The target is a DUF4143 domain-containing protein from Actinomycetaceae.

Target sequence: MSATTPIAPETVVEYLNTLQRLFLLEYQDAWAPHIRSRYAVRTSPKIHFVDPALAAAALGVGVDRLLNDLETAGQWFESWIVQHLRVFAEPLRGRVLHYRDKSGREADAVVVLPDGSWGAVEVKLGQRQVQAGKDSLLKFADTINIDKTGAPAFLAVVTANGPTMRMGDGVITFPISSLAP

Starting binder: QKSPILFPVLFGALFGKSSEAAEEAIKEIKESNDNPELVELFEKLKTASDEDFSEIFNKIVELESQ

This is the structural model for those sequences.
């Protein structure tokens, strides 16, 4: 018989539940703003790995396999940024949510305050992707019904390293690494 | 080691609410080592325009790295 079998969906759910009990997973809730289009907006939470070495050990795979893929490395950096955003938004009682719709418009994080003020974040690992992050944020912001949801307080591209500066069109960039402990 | 209070001030400023976070930062600085140059820079952030924010913020980051 074959030594490899696809993992059944219910087994995946059991693995995720196990990781959650070990505090290896965190969930980022979806943001449901008023938008100008009829595109379906994702309502499910986004799952983040808190510690890739511990998650790899719990799943029985090597850390190198989890991190060899550039897409996986980018998702890990995004998760790390989301964790930091939550800590830094706490004094303002802010929530960190995500947005994605069927048109492909997205924001990696949306920080929402109790008074309804909001700002959006795209996460880019390196400076070569910063302009793409700006373009993505502007495209996402364009779909928001600002008469009902309100205009964004900020649009930011958060990077691993780089300067804090204005990029024009209402977008700022800053590095999370210069502000982390 | 960088100050853990600096990023909440950035978020406050981005939301137009920098005064609350900056006041908290000033209290902590006075309680820990009472650095008047840092206090002055955070006081400036409380009322900084969008034009001045990045310059003042970068000065604080630079001072913290000394």
């Amino acid at each position: 018989m074959s030594a490899t079998t696809p993992i059944a969906p219910e087994t995946v759910v059991e693995y995720l539940n196990t990781l959650q009990r070990l505090f290896l997973l965190e969930y980022q809730d979806a943001w449901a703003p008023h938008i100008r289009s009829r595109y379906a907006v994702r309502t499910s939470p986004k799952i983040h790995f808190v510690d890739p070495a511990l998650a790899a050990a719990a799943l029985g795979v090597g850390v190198d396999r989890l991190l060899n893929d550039l897409e996986t490395a980018g998702q890990w950096f995004e998760s790390w940024i989301v964790q930091h955003l939550r800590v830094f938004a706490e004094p303002l009682r802010g929530r960190v949510l995500h947005y994605r719709d069927k048109s492909g418009r997205e924001a990696d994080a949306v920080v929402v305050l109790p008074d309804g003020s909001w700002g959006a974040v795209e996460v880019k690992l390196g400076q070569r992707q910063v302009q793409a992050g700006k373009d993505s944020l502007l495209k996402f912001a364009d779909t928001i019904n600002i008469d009902k949801t309100g205009a964004p307080a900020f649009l930011a591209v958060v990077t691993a390293n780089g300067p804090t500066m204005r990029m024009g069109d209402g977008v700022i960039t800053f590095p999370i690494s210069s502000l982390a402990p | 080691q960088k100050s853990p209070i600096l990023f909440p001030v950035l978020f406050g400023a981005l939301f137009g609410k920098s005064s609350e976070a900056a006041e908290e930062a000033i209290k902590e600085i006075k309680e820990s080592n009472d650095n008047p140059e840092l206090v002055e820079l955070f006081e400036k952030l409380k009322t900084a325009s969008d034009e001045d924010f990045s310059e003042i913020f970068n000065k604080i980051v630079e001072l913290e790295s000394q």

All structures and binding effects here are predicted from modelled interfaces, not measured.

Relative to the starting binder, F7->Y, D50->R and N58->T leave the predicted association about the same. The original has no reliable placement on the target. In the mutant, Y7 lies against target F88, L179, A180 and P181 and hydrogen-bonds to the A180 backbone, while R50 grazes target A153 and T58 meets target T164. These contacts bring no clear advantage, so we keep the original.

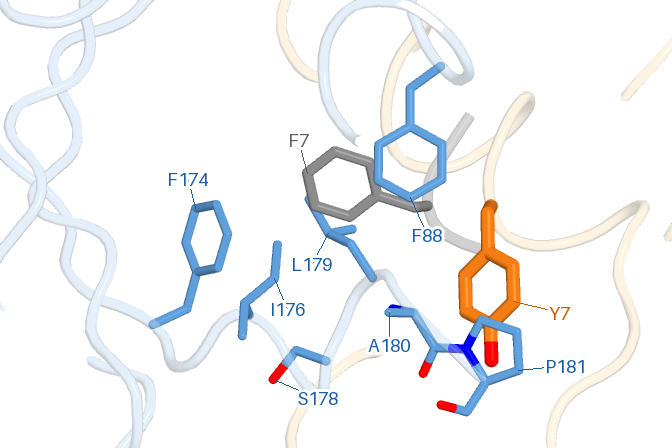
F7->Y near target F88 and L179 to P181, with the old side chain gray, the new one orange and target residues blue. Only one of the repeated predictions is pictured each time, with dashes for its possible hydrogen bonds; the discussion ignores those that don't recur across predictions.

With F7->I, L10->F and F15->M, all in the binder's first helix, predicted binding suffers. The replacements stay hydrophobic but change shape. Neither design settles into a dependable pose, so contacts cannot explain the loss.

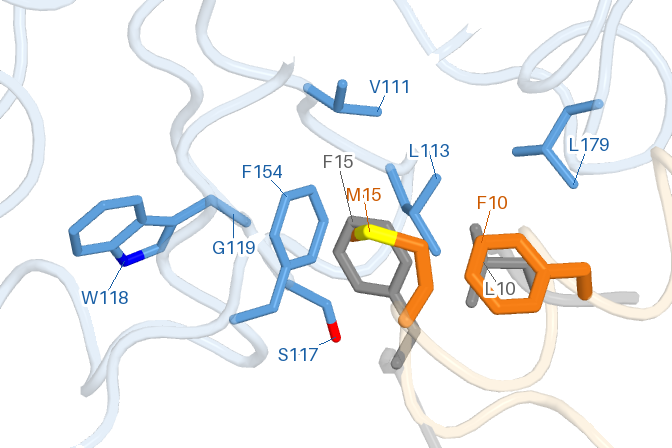
F15->M and L10->F with target V111, L113, W118, F154 and L179.

The E64->L mutant roughly keeps its predicted affinity. Trading a charge for a hydrophobic group in the fourth helix leaves the placement just as uncertain, and we do not adopt it.

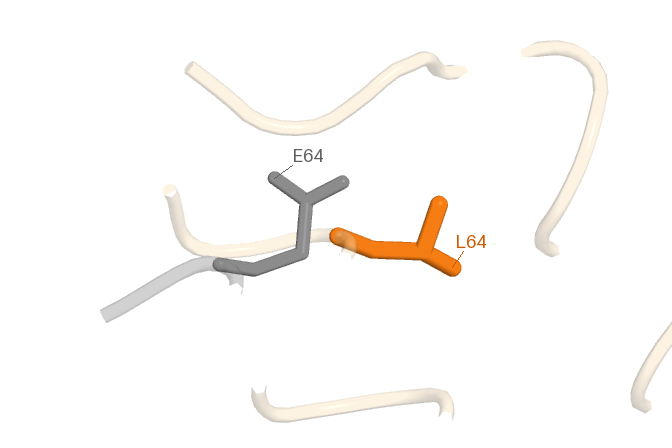
E64->L, with no target residue close enough to draw.

Relative to the best design so far, still the original, F57->L weakens the modelled association. This replacement removes an aromatic ring from the fourth helix, but without a trustworthy pose we cannot say what that ring was touching.

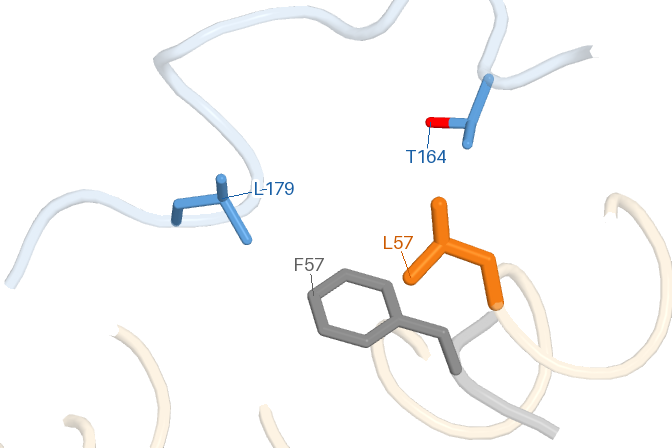
F57->L beside target T164 and L179.

With K2->R, L6->N and A22->K, predicted binding improves greatly, and a defined pose emerges. N6, in the loop before the first helix, rests against target V87 and P91, while R2 and K22 make no lasting contact. N6 is the natural suspect, though nothing isolates its effect. This mutant becomes the best design so far.

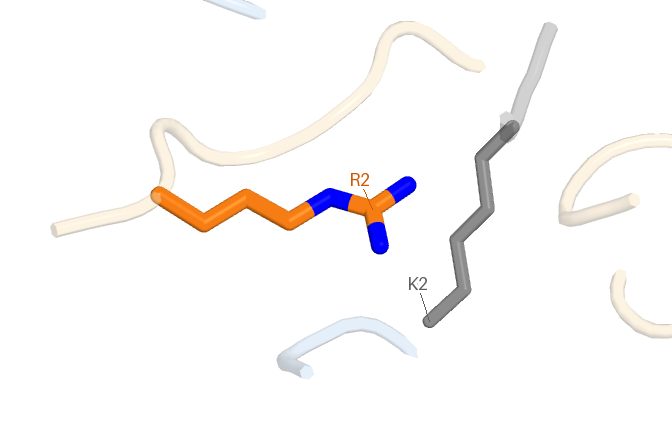
K2->R with the two binders superposed and no target residue close enough to draw.

The F7->L, F15->Y and D50->S mutant loses much of its predicted affinity. Before the replacements, binder F7 touches target F88 and L179, and D50 meets target R166. Binder F15 sits in a largely hydrophobic patch formed by target L92, V111, L113, S117, W118, A153 and F154. Afterward, the pose is uncertain. Burying a tyrosine hydroxyl there could be costly, but the smaller side chains at 7 and 50 may matter too.

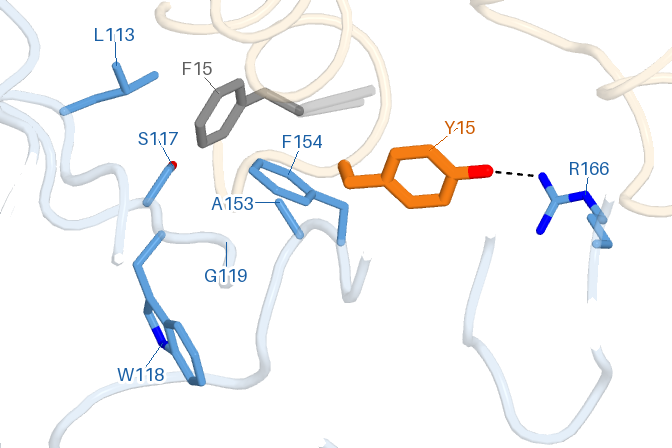
F15->Y among target L113, S117, W118, A153 and F154.

Relative to the best design so far, S19->M, L45->S and F57->M sharply weaken the predicted association, leaving no dependable pose. Binder S19 and L45 had made backbone hydrogen bonds to target D115 and R166, respectively, and F57 had covered target T164 and F174. Neither leucine earlier nor methionine here offers a flat ring, so position 57 may prefer one.

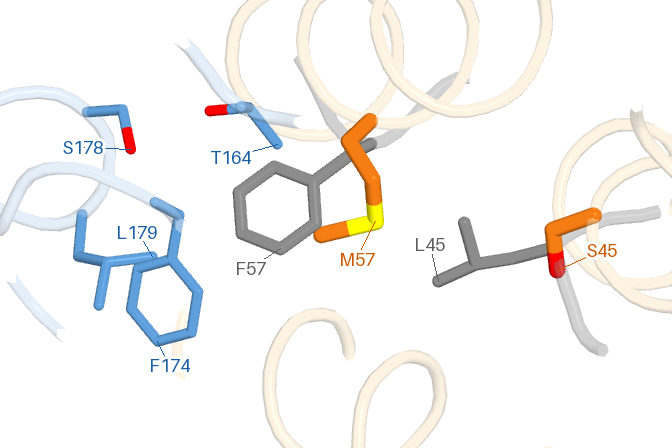
F57->M and L45->S with target T164, F174, S178 and L179.

With P4->Q, L10->V and E24->Y, modelled binding suffers badly. The binder's P4 had touched target H84 and V87, its L10 target L179, and its E24 target P91 and L92. The mutant cannot be placed reliably. A polar glutamine and a shorter valine might cover these surfaces less well, but we cannot separate their effects from the tyrosine's.

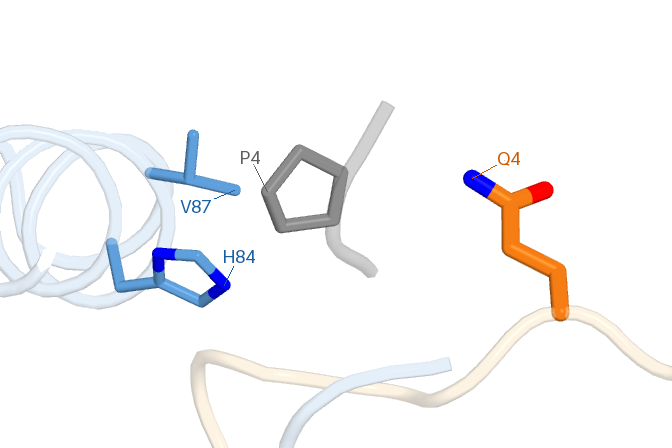
P4->Q overlaid on the earlier pose, beside target H84 and V87.

The F11->Y, L14->F and F15->I mutant shows a large drop in predicted affinity, and its placement becomes unclear. These first-helix positions had met target F88, target F154 and the patch around target V111, respectively. The helix remains largely hydrophobic, which suggests that shape matters as well as greasiness.

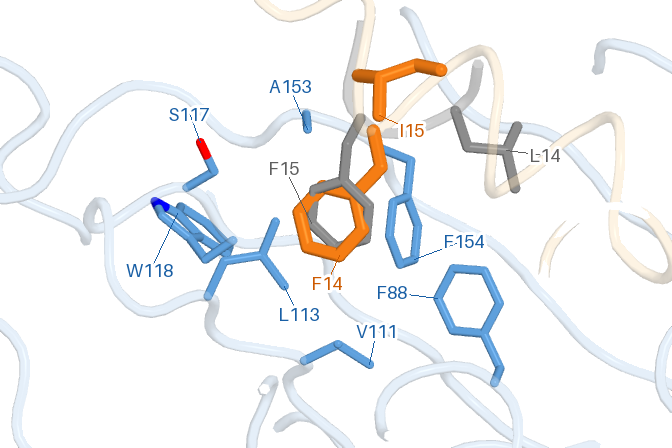
L14->F and F15->I near target F88, V111, L113, W118 and F154.

Compared with the best design so far, P4->I, E20->P and S54->N greatly weaken the computed association. Binder P4 had lain beside target H84 and V87, and S54 had hydrogen-bonded to the target's T164 backbone. Binder E20 had formed a salt bridge with target R93, touched P114 and made a backbone hydrogen bond to D115. No clear pose survives. Proline has neither a charge nor an amide hydrogen, making it a plausible culprit.

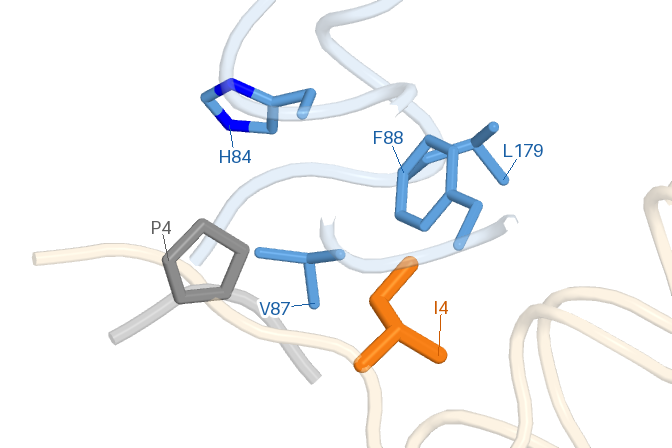
P4->I overlaid on the earlier pose, near target H84, V87, F88 and L179.

With F7->I, F11->L and F15->M, predicted binding falls steeply and the pose is lost. The binder gives up both rings that met target F88, along with the ring in the V111 patch. Aliphatic side chains may not fill the same space.

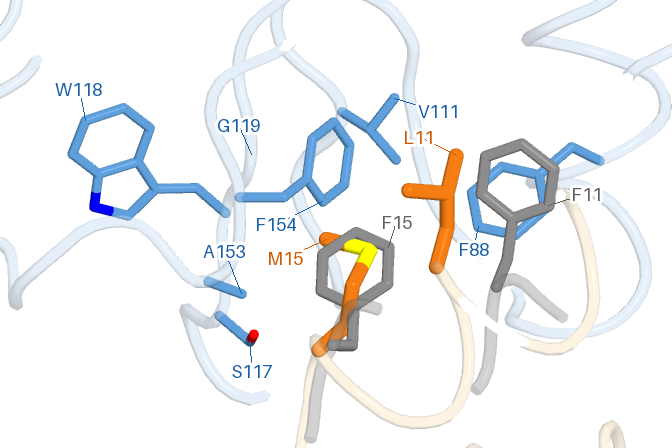
F15->M and F11->L near target F88, V111, W118 and F154.

The F15->L, S18->K and S19->R mutant is expected to lose much of its affinity, and it has no settled placement. Both binder serines had hydrogen-bonded to target D115, S19 through its backbone. Positive charges near an aspartate sound attractive, but long side chains may not suit this close approach, and the ring at 15 is gone again.

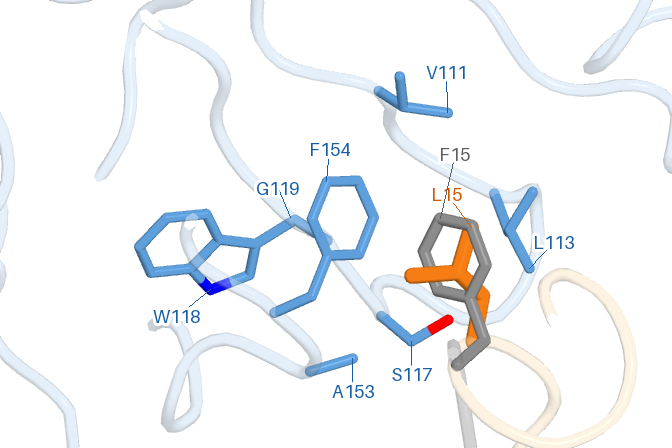
F15->L among target V111, L113, W118, A153 and F154.

Relative to the best design so far, P4->T, N6->S and E24->K weaken the predicted association considerably. These binder positions had together covered target H84, V87, P91 and L92, and the pose now becomes unreliable. The charge reversal near target R93 could contribute, as could the altered loop.

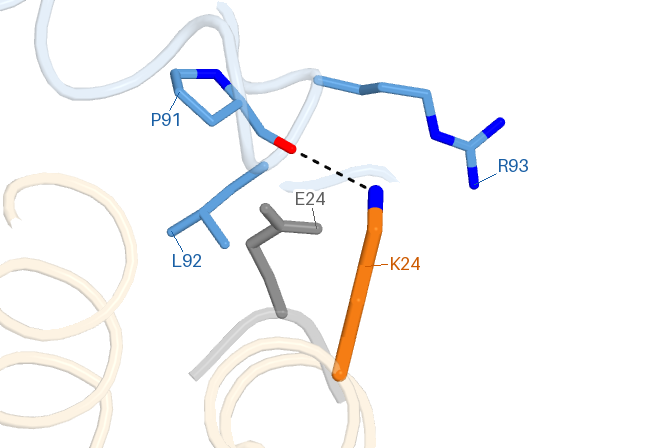
E24->K beside target P91, L92 and R93.

With F11->L, G12->F and E64->L, predicted binding improves, and the pose shifts. Binder G12 had no stable contact, but F12 occupies the very patch that F15 held, from target L92 and V111 across to F154. Binder position 11 leaves target F88 for F154 and F174, while 64 still has no steady partner.

In the binder's opening loop, I5 now lies against target L179 and pairs with it through a backbone hydrogen bond, and N6 hydrogen-bonds to the target's F88 backbone. Binder P4 lets go of target H84 and V87, and N6 leaves P91. The new ring probably drives this rearrangement, although it is not tested alone. We carry all three replacements forward.

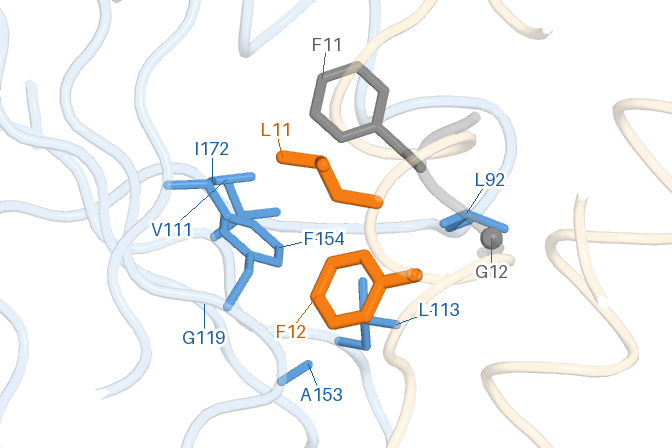
G12->F and F11->L with target L92, V111, L113, F154 and I172.

The I5->W, K17->W and N58->S mutant loses predicted affinity by a wide margin. Binder I5 had held target L179, K17 had rested on target P152 and A153, and N58 had hydrogen-bonded to target T164. The model no longer finds a convincing pose. Tryptophans may be too bulky for these loops, and serine may be too short to reach T164.

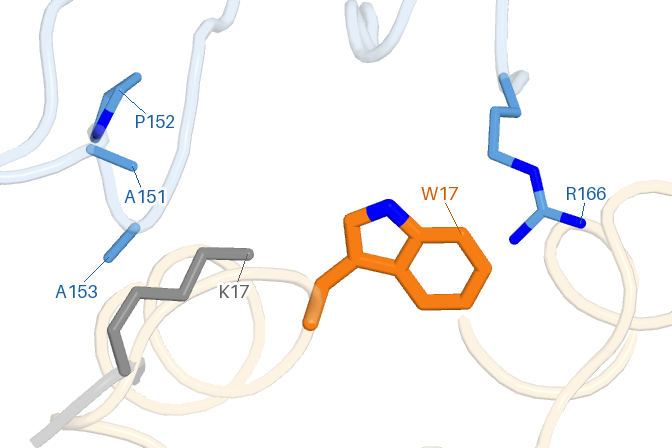
K17->W overlaid on the earlier pose, near target A151, P152, A153 and R166.

Against the best design so far, A21->Q, E24->L and V61->M markedly weaken the modelled association and leave the placement in doubt. Binder A21 had only brushed target L113, D115 and S117, while E24 met target L92 and V61 met target L179. Larger side chains at 21 and 61 might crowd the interface.

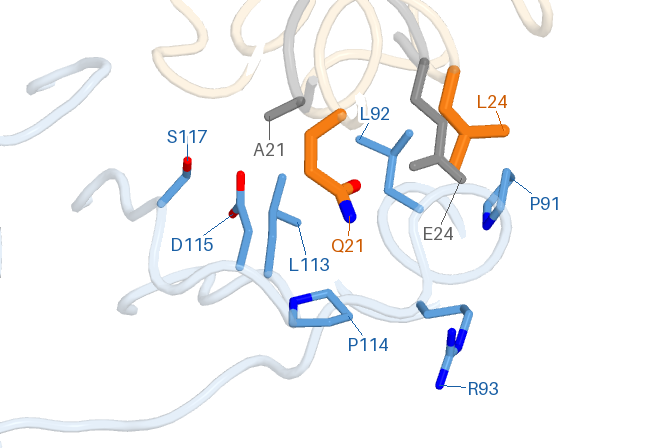
A21->Q and E24->L near target P91, L92, R93, L113 and D115.

With P4->I alone, predicted binding improves. The binder's proline had touched target P181, whereas isoleucine reaches target W80, F88 and I176, a hydrophobic cluster suited to its branched side chain. Elsewhere, binder S54, F57 and S65 gain contacts with target T164, F174 and P181, respectively. We saw this replacement in a losing mutant earlier, but with other changes and from a different pose. Here the gain is its own, and we keep it.

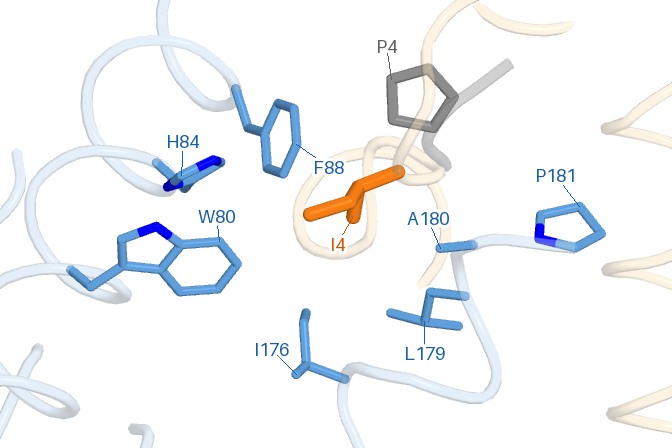
P4->I near target W80, F88, I176 and L179.

That mutant is the best overall, with a confidently modelled interface and far better predicted binding than the start. It carries K2->R, P4->I, L6->N, F11->L, G12->F, A22->K and E64->L.

Final binder: QRSIINFPVLLFALFGKSSEAKEEAIKEIKESNDNPELVELFEKLKTASDEDFSEIFNKIVELLSQ

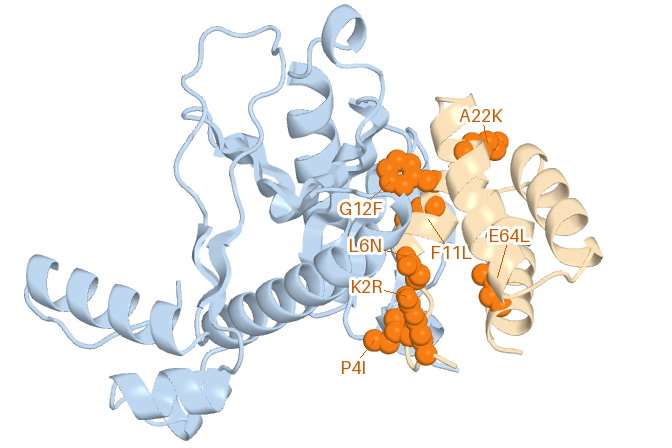
The final complex, with the target pale blue, the binder pale orange and side chains that differ from the start as orange spheres.

So what does this target want? The predictions favor a hydrophobic first helix, with phenylalanine at binder position 12 in the patch around target L92, V111, L113 and W118. Binder F7 covers target L85, F88, F174, I176 and L179, and L11 meets F154 and F174. Ahead of that helix, they favor a branched hydrophobe at 4, with I5 and N6 hydrogen-bonding to the target's backbone.

The binder's fourth helix adds F53 against target M165 and I172, F57 against F174, and a compact V61 against L179. Polar contacts complete the interface, including binder S18 with target D115 and a salt bridge from binder D50 to target R166.

The predictions argue against removing the ring at binder position 57 or leaving the V111 patch without a phenylalanine. They also caution against tryptophan at 5 or 17, proline at 20 and long side chains near target D115, although those warnings come from grouped replacements.